The target is the nucleotidyltransferase domain-containing protein from Candidatus Acidulodesulfobacterales.

Target sequence: MKSLKTLNLKDNEVQAITELKKRILQLYPDAAIVLFGSKARGDFNKDSDIDLLILLDAAVNSKVESNIISNALSNVYLKYPDNVFNILIKNENEWNHYKGNPFLKENINKEGIYI

Starting minibinder: MPTKEYLKEALEEAIERLESSIKIHQEFLQVLREKIAEAEEKKEEGGEEEEEIEEEIEKLKELLEKHKELFKSMMRRKLRKIIRLLQKLMEQ

Modelled complex:
Amino acid sequence: MKSLKTLNLKDNEVQAITELKKRILQLYPDAAIVLFGSKARGDFNKDSDIDLLILLDAAVNSKVESNIISNALSNVYLKYPDNVFNILIKNENEWNHYKGNPFLKENINKEGIYI
Amino acid sequence: MPTKEYLKEALEEAIERLESSIKIHQEFLQVLREKIAEAEEKKEEGGEEEEEIEEEIEKLKELLEKHKELFKSMMRRKLRKIIRLLQKLMEQ
């Protein structure tokens, strides 16, 4: 996997992403986490959000989403409050067969970075 | 290379991502409100750490307001993207 240190992110952003990854893996050990959007492309500014795709082996429902928000993302926001995350949580098999918005999948496949 | 179909798909994506962002923000605000309520309940029970609890409550309230402002800024950016996509579609 490509290291976060090869991206020109601020130390605070690297720390926030690293902590979020750690907490998600504590909840879902088989999760894959993909950075995409401007942070992955390198065309971000000070106010750019952190766009993450979280791929799970398990089915994704509102309970799973709330678990990640309440027991991972909220802890990161409490510790690193200057960051804004945009998170997509998907089942990996459903993502691989995703038929909805093909441009979203194509863009993430092109620019996405497994972290 | 933005075709009309590409622009429609991009618009649908932008709306879906805005909706997801609202849900995440609302759930985080609820987490903060619950933490504030728990700290206020602990303060009302009295005890030895009242000043420390007051400081915690104030910090949580400050964080709540900070995230509201970050969310407003993010919402403005997402809305501008949606408006730009609509303008491009209208130019077709």

All structures and binding changes described here are computational predictions, not experimental observations.

## Step 1: Four changes across both helices

With E9L/E27S/F28L/L70T, the binder was expected to bind about as well as the starting design. L9 shifted from target F103 toward N101 and P102, and S27 gave up a hydrogen bond to target S66. L28 kept the contacts with target S74 and Y77 and added L73, while T70 held target V84 but lost D82. Gains and losses may have cancelled, and the starting design remained the parent sequence.

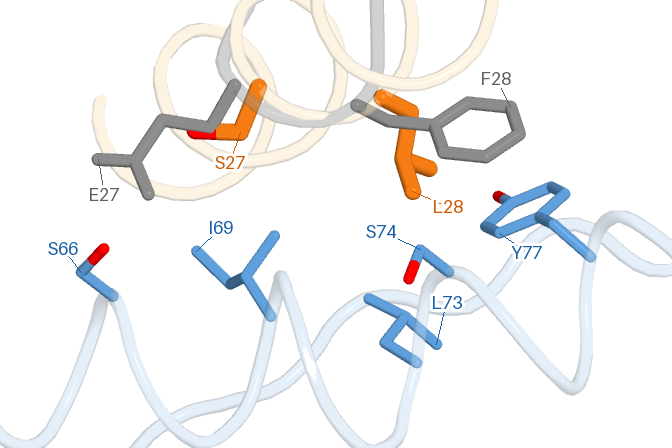
F28L and E27S near target S66, I69, L73, S74 and Y77, with old side chains in gray, new ones in orange and target residues in blue. Each close-up shows one of several predicted models, with close polar atoms joined by dashes; only those that persist from model to model count as bonds in the text.

## Step 2: Position 67

H67L was expected to be a weaker binder and was dropped. Leucine touched target Y77, as histidine had. Nearby, binder H25 gained hydrogen bonds to target Y77 and the F85 backbone, while binder V31 and K66 lost contact with target S70 and P81, respectively. These mixed shifts did not clearly explain the result.

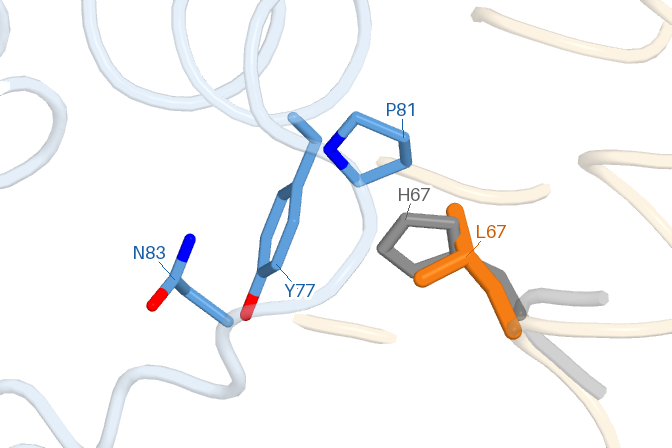
H67L with target Y77, P81 and N83.

## Step 3: Positions 23, 27, 35 and 63

K23H/E27M/K35W/L63Y left predicted binding about the same. H23 replaced the salt bridge to target E65 with a hydrogen bond, and M27 traded its hydrogen bond to target S66 for packing against E65. W35 and Y63 reached target S74 and Y77, respectively. The added bulk may only have offset the polar losses, and the parent sequence stood.

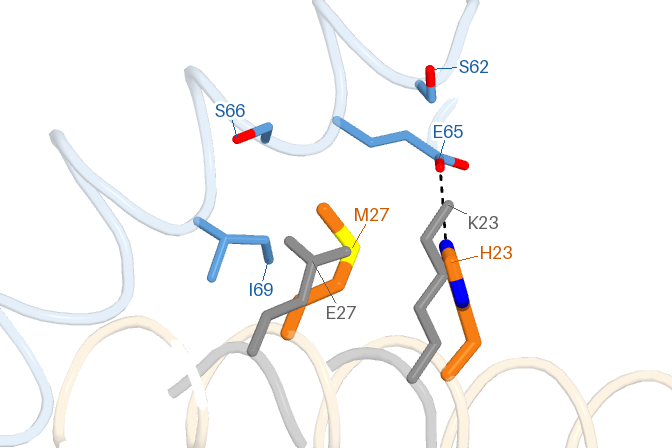
E27M and K23H with target S62, E65, S66 and I69.

## Step 4: The start of the first helix

Y6E/E9Q was expected to make a stronger binder and became the parent sequence. E6 touched target P102 as well as F103, tyrosine's former partner. Q9 moved away from target N101 and F103 to lie against G100 and P102, hydrogen bonding to the K99 backbone. Binder P2 also gained contact with target F103. A better fit around this target loop was a plausible cause, though neither change could be credited alone.

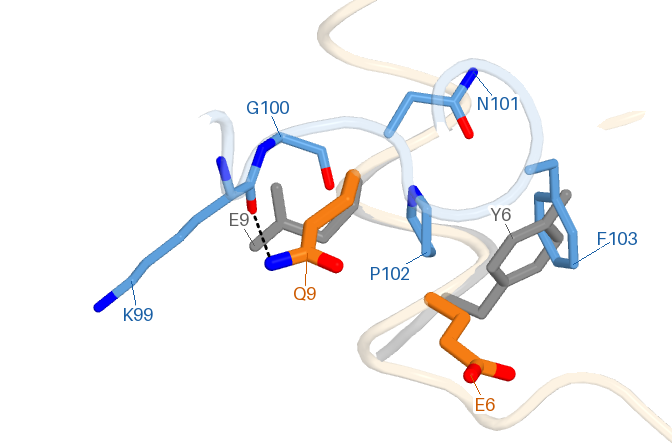
E9Q and Y6E with target K99, G100, N101, P102 and F103, the old binder overlaid on the new pose.

## Step 5: Position 63

L63K was predicted to bind much like the parent sequence and was not kept. Lysine preserved leucine's contacts with target L78 and P81, presumably through its hydrocarbon stem. An added hydrogen bond to the target L78 backbone brought no evident benefit.

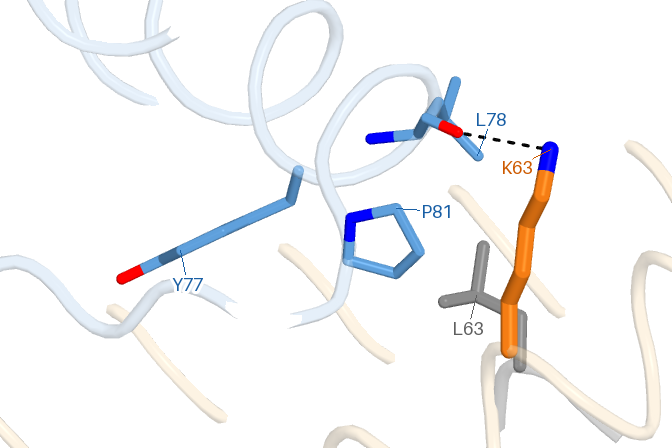
L63K with target Y77, L78 and P81.

## Step 6: Positions 6 and 66

A weaker binder was expected from E6D/K66Y, so the parent sequence stayed. The shorter D6 lost target P102 and only grazed F103. Y66 still touched target P81, but offered D82 a hydrogen bond in place of a salt bridge. Binder E13 also lost its hydrogen bond to target N101. Either the shorter reach or the missing charge could have mattered.

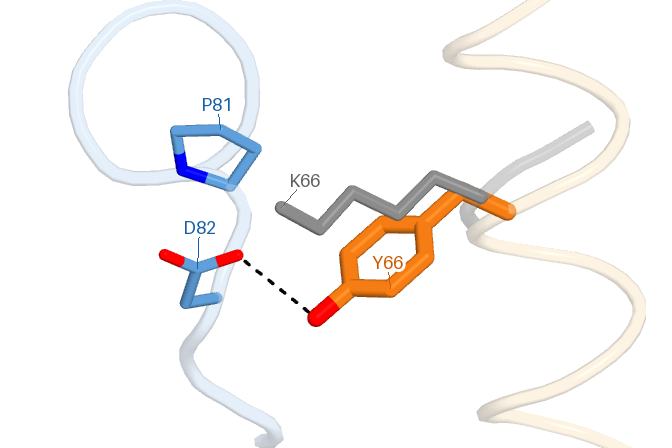
K66Y with target P81 and D82.

## Step 7: Position 28

F28P was expected to be a far weaker binder and was discarded. Phenylalanine had rested against target S74, Y77 and L78, whereas the proline variant could not be placed reliably on the target. Proline removes the large ring and lacks the backbone NH that a helix needs, so it probably disrupted both the packing and the first helix.

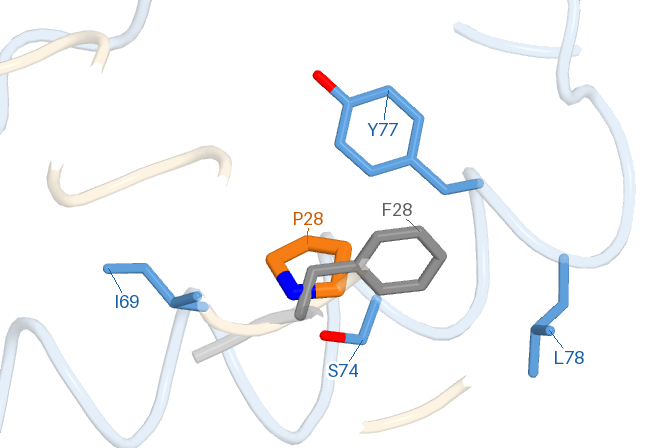
F28P with target I69, S74, Y77 and L78.

## Step 8: Position 9

Q9L was expected to be a stronger binder and was carried forward. Leucine gave up the hydrogen bond to the target K99 backbone but stayed against G100 and P102. This suggested that nonpolar cover suited the glycine and proline better than a polar amide did. Leucine had shown no net gain here in step 1, but it then had different neighbors and accompanying changes.

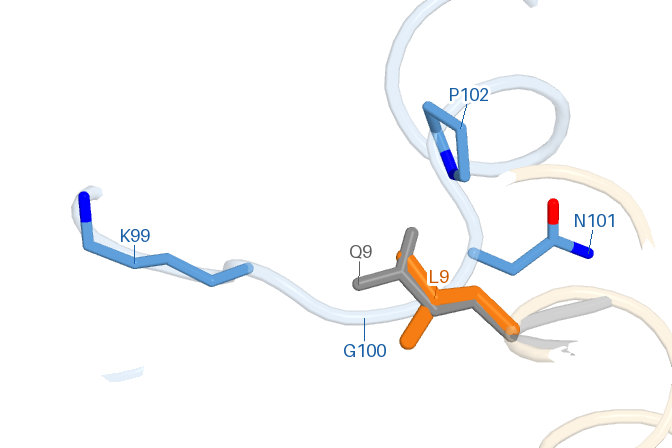
Q9L with target K99, G100, N101 and P102.

## Step 9: Positions 23 and 74

K23L/M74W gave a weaker predicted binder and was set aside. L23 exchanged the salt bridge to target E65 for contact with I69. Where methionine had only brushed the target, W74 hydrogen bonded to D49 and lay along V84, F85 and N86. Meanwhile, binder H67 lost contact with target Y77. The lost charge pair or crowding by tryptophan may have outweighed the new contacts.

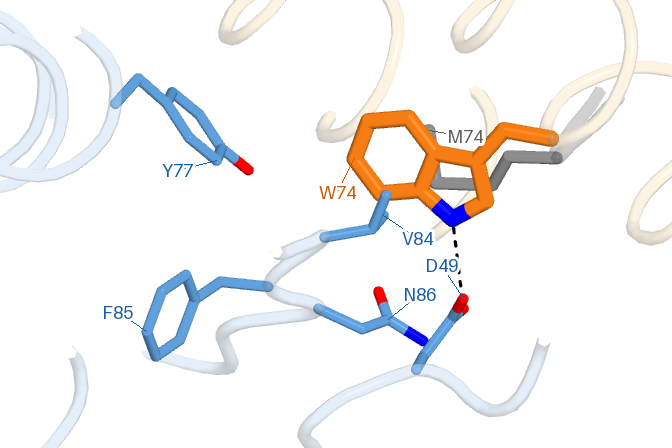
M74W with target D49, Y77, V84, F85 and N86.

## Step 10: Positions 2, 23, 28 and 67

P2A/K23F/F28W/H67N was expected to bind more weakly and was not retained. A2 and W28 kept their predecessors' target partners. F23 touched target I69 instead of pairing with E65, N67 lost target Y77, and binder E27 came away from target S66. As in step 9, losing the E65 salt bridge was a possible cause, but it was not isolated.

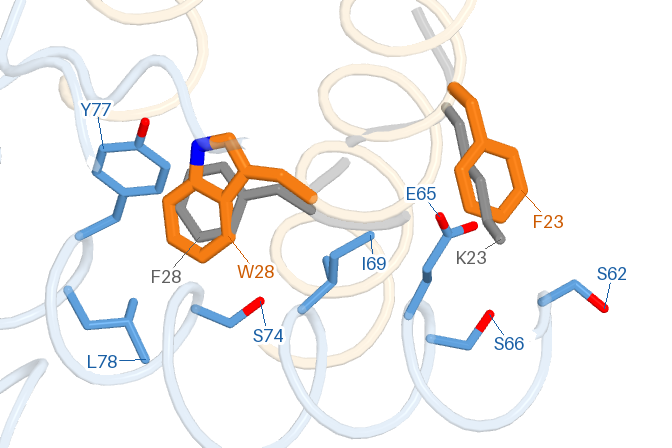
F28W and K23F with target S62, E65, S66, I69, S74, Y77 and L78.

## Step 11: Positions 13, 20, 27 and 67

The E13D/S20L/E27S/H67A variant was expected to be a stronger binder and took over as the parent sequence. Serine 20 had hardly reached target I87, but leucine nestled against E65, I87 and I89. D13 kept the hydrogen bond to target N101 while losing L104. S27 gave up its hydrogen bond to target S66, and A67 no longer reached target Y77. Covering the target isoleucines with L20 seemed the likeliest benefit, although the four changes were not separated.

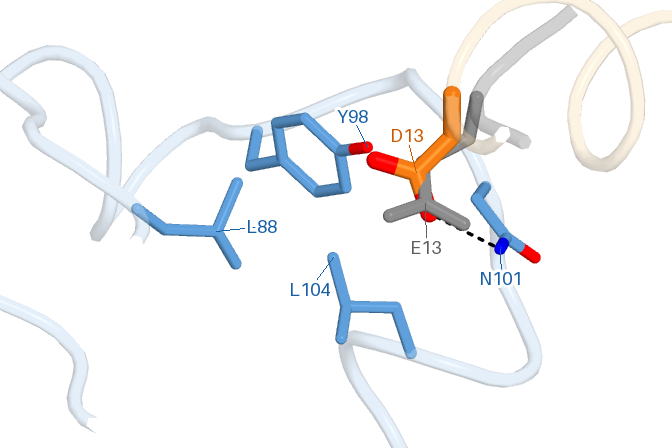
E13D with target L88, Y98, N101 and L104.

## Step 12: Position 59

K59R made essentially no difference to predicted binding and was not adopted. This second-helix position kept its positive charge, and neither side chain made lasting contact with the target.

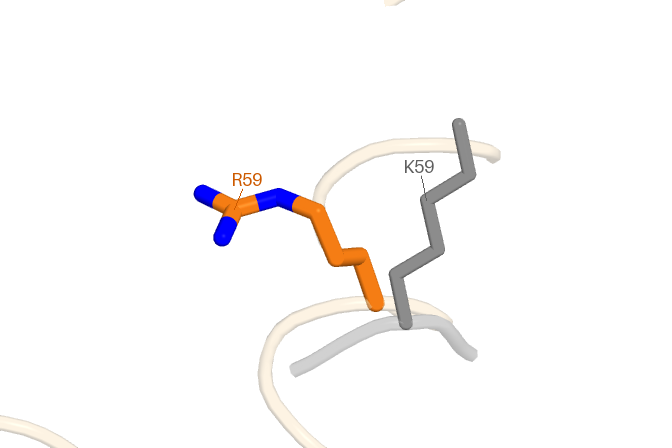
K59R, with no target residue near enough to show.

## Step 13: Position 26

For Q26D, expected binding matched that of the parent sequence, which was retained. Neither residue engaged the target consistently, which probably explained why a new negative charge was tolerated at this point on the first helix.

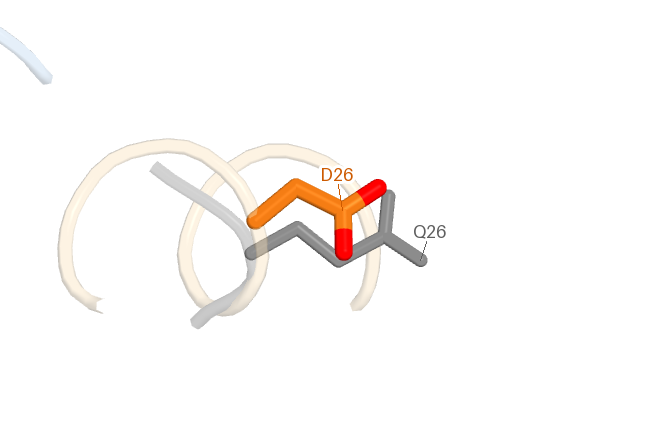
Q26D, with no target residue within drawing range.

## Step 14: Position 9 again

L9N was expected to be a weaker binder, so leucine stayed. Asparagine touched target G100 but lost P102. Together with step 8, this suggested that the site favored a nonpolar side chain able to cover the proline ring.

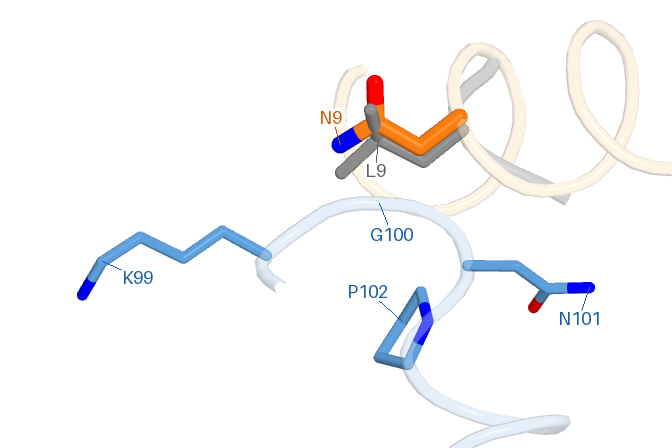
L9N with target K99, G100, N101 and P102.

## Step 15: Four changes along the first helix

Predicted binding fell with L9F/A10I/L20I/K35Q, and the set was dropped. F9 touched target G100 and N101 but left P102, as did binder E6. I10 added target N101 to its F103 contact, and Q35 kept target L78. I20 retained target I89 but lost E65 and I87. Positions 9 and 20 both stayed hydrophobic, so side-chain shape may have mattered too.

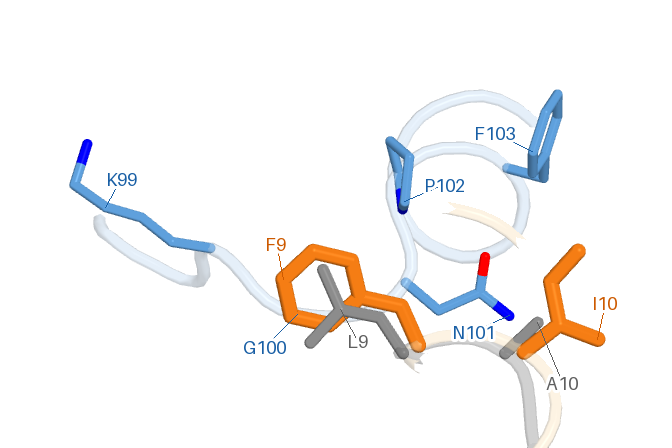
L9F and A10I with target K99, G100, N101, P102 and F103.

## Step 16: Position 31

V31L was expected to be neither a stronger nor a weaker binder, and valine was kept. Valine had skimmed target S74 and L78, while leucine met L78 more fully. Binder F28 and K35 already touched that residue, perhaps leaving little to gain.

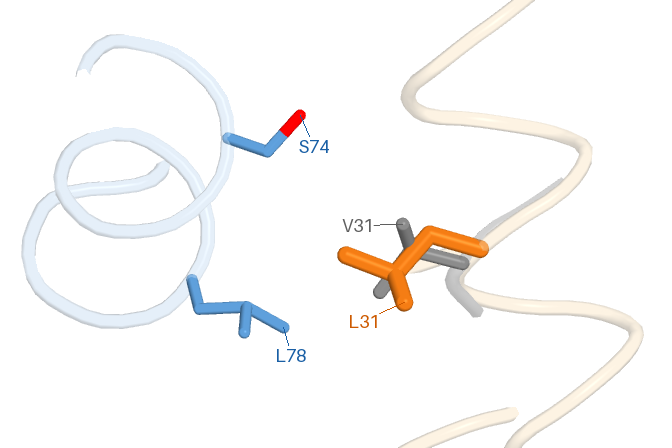
V31L with target S74 and L78.

## Step 17: Position 24

A much weaker binder was predicted for I24T, which was rejected. Isoleucine had sat among target I69, L73 and I87. Threonine instead touched target N86 and hydrogen bonded to the I87 backbone. Farther away, binder P2, E6 and L9 each lost contact with part of the target's G100–F103 loop. Despite new polar interactions, the spread of these losses suggested that I24 had been a hydrophobic anchor for the whole helix.

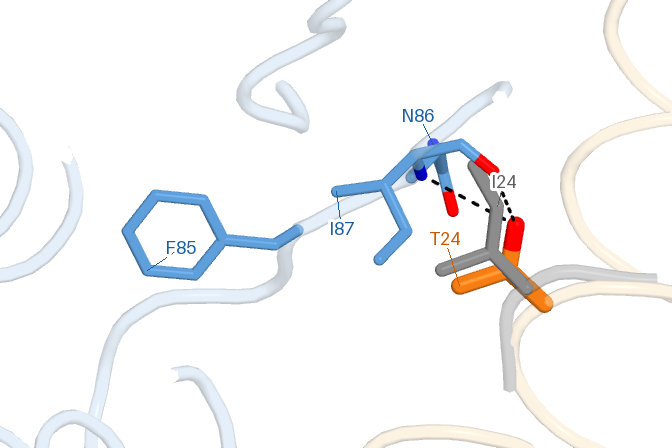
I24T with target F85, N86 and I87, the old binder overlaid on the new pose.

## Step 18: Positions 20, 23, 63 and 77

L20K/K23P/L63F/R77K was expected to be a far weaker binder, leaving the parent sequence in place. K20 formed a salt bridge with target E65 but abandoned I87 and I89, while P23 lost its hold on the target. F63 and K77 kept target P81 and D49, respectively. Binder I24 lost target L73 and I87, and binder R17 lost its salt bridge to target D51. A charge beside the hydrophobic patch and a proline within the helix were both plausible causes.

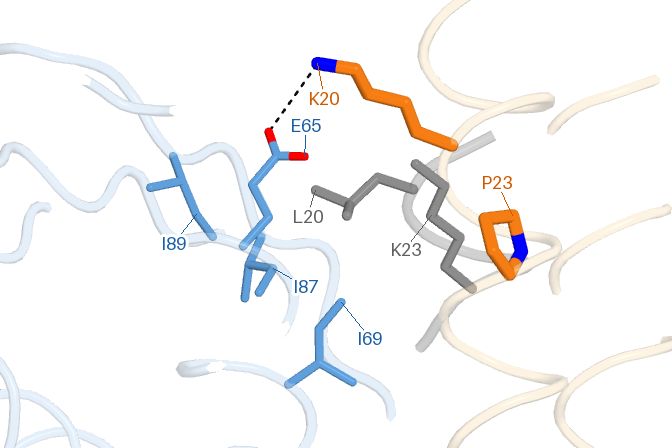
L20K and K23P with target E65, I69, I87 and I89.

## Step 19: Position 32

L32A was expected to bind more weakly and was not kept. Leucine had only lightly touched target L78, and alanine did not engage the target. So small a contact loss explained little, though leucine may have helped support the binder's own fold.

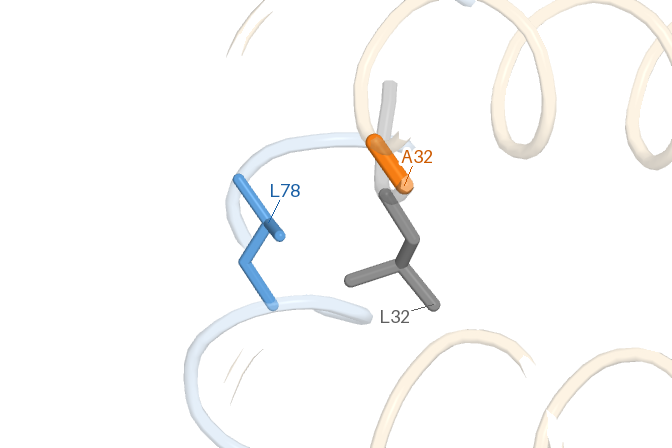
L32A with target L78.

## The resulting design

The best design was the one from step 11, carrying Y6E/E9L/E13D/S20L/E27S/H67A relative to the start. It was expected to be a far stronger binder than the starting design, and its interface was predicted with confidence.

Final sequence: MPTKEELKLALEDAIERLELSIKIHQSFLQVLREKIAEAEEKKEEGGEEEEEIEEEIEKLKELLEKAKELFKSMMRRKLRKIIRLLQKLMEQ

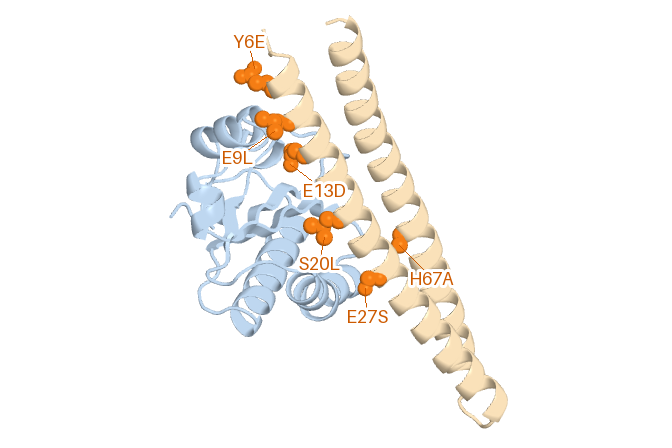
The final complex, with the target in pale blue, the binder in pale orange and side chains that differ from the start as orange spheres.

## What this target wants from a binder

The predictions favored an intact first helix with a hydrophobic center: binder I24 against target I69, L73 and I87, L20 against target I87 and I89, and a bulky nonpolar residue such as F28 against target S74, Y77 and L78. Near the start of that helix, they favored leucine at position 9 over target G100 and P102. Binder E6 lay against target P102 and F103, and D13 hydrogen bonded to target N101, though neither was tested alone.

Charge pairs surrounded this center in the best model: binder E16 with target K90, R17 with target D51, K23 with target E65, K66 with target D82 and R77 with target D49. Their individual worth was not established, but designs with a nonpolar residue at 23 or tyrosine at 66 were predicted to be weaker. Positions 26, 31, 59 and 63 tolerated the single changes tried.

The predictions argued against proline within the first helix, polar residues at 9 or 24, and trimming L32 to alanine. Lysine at 20 and leucine at 67 also appeared in weaker predicted binders. Added hydrogen bonds or bulk did not reliably help, and well-fitted nonpolar contact looked like the better guide.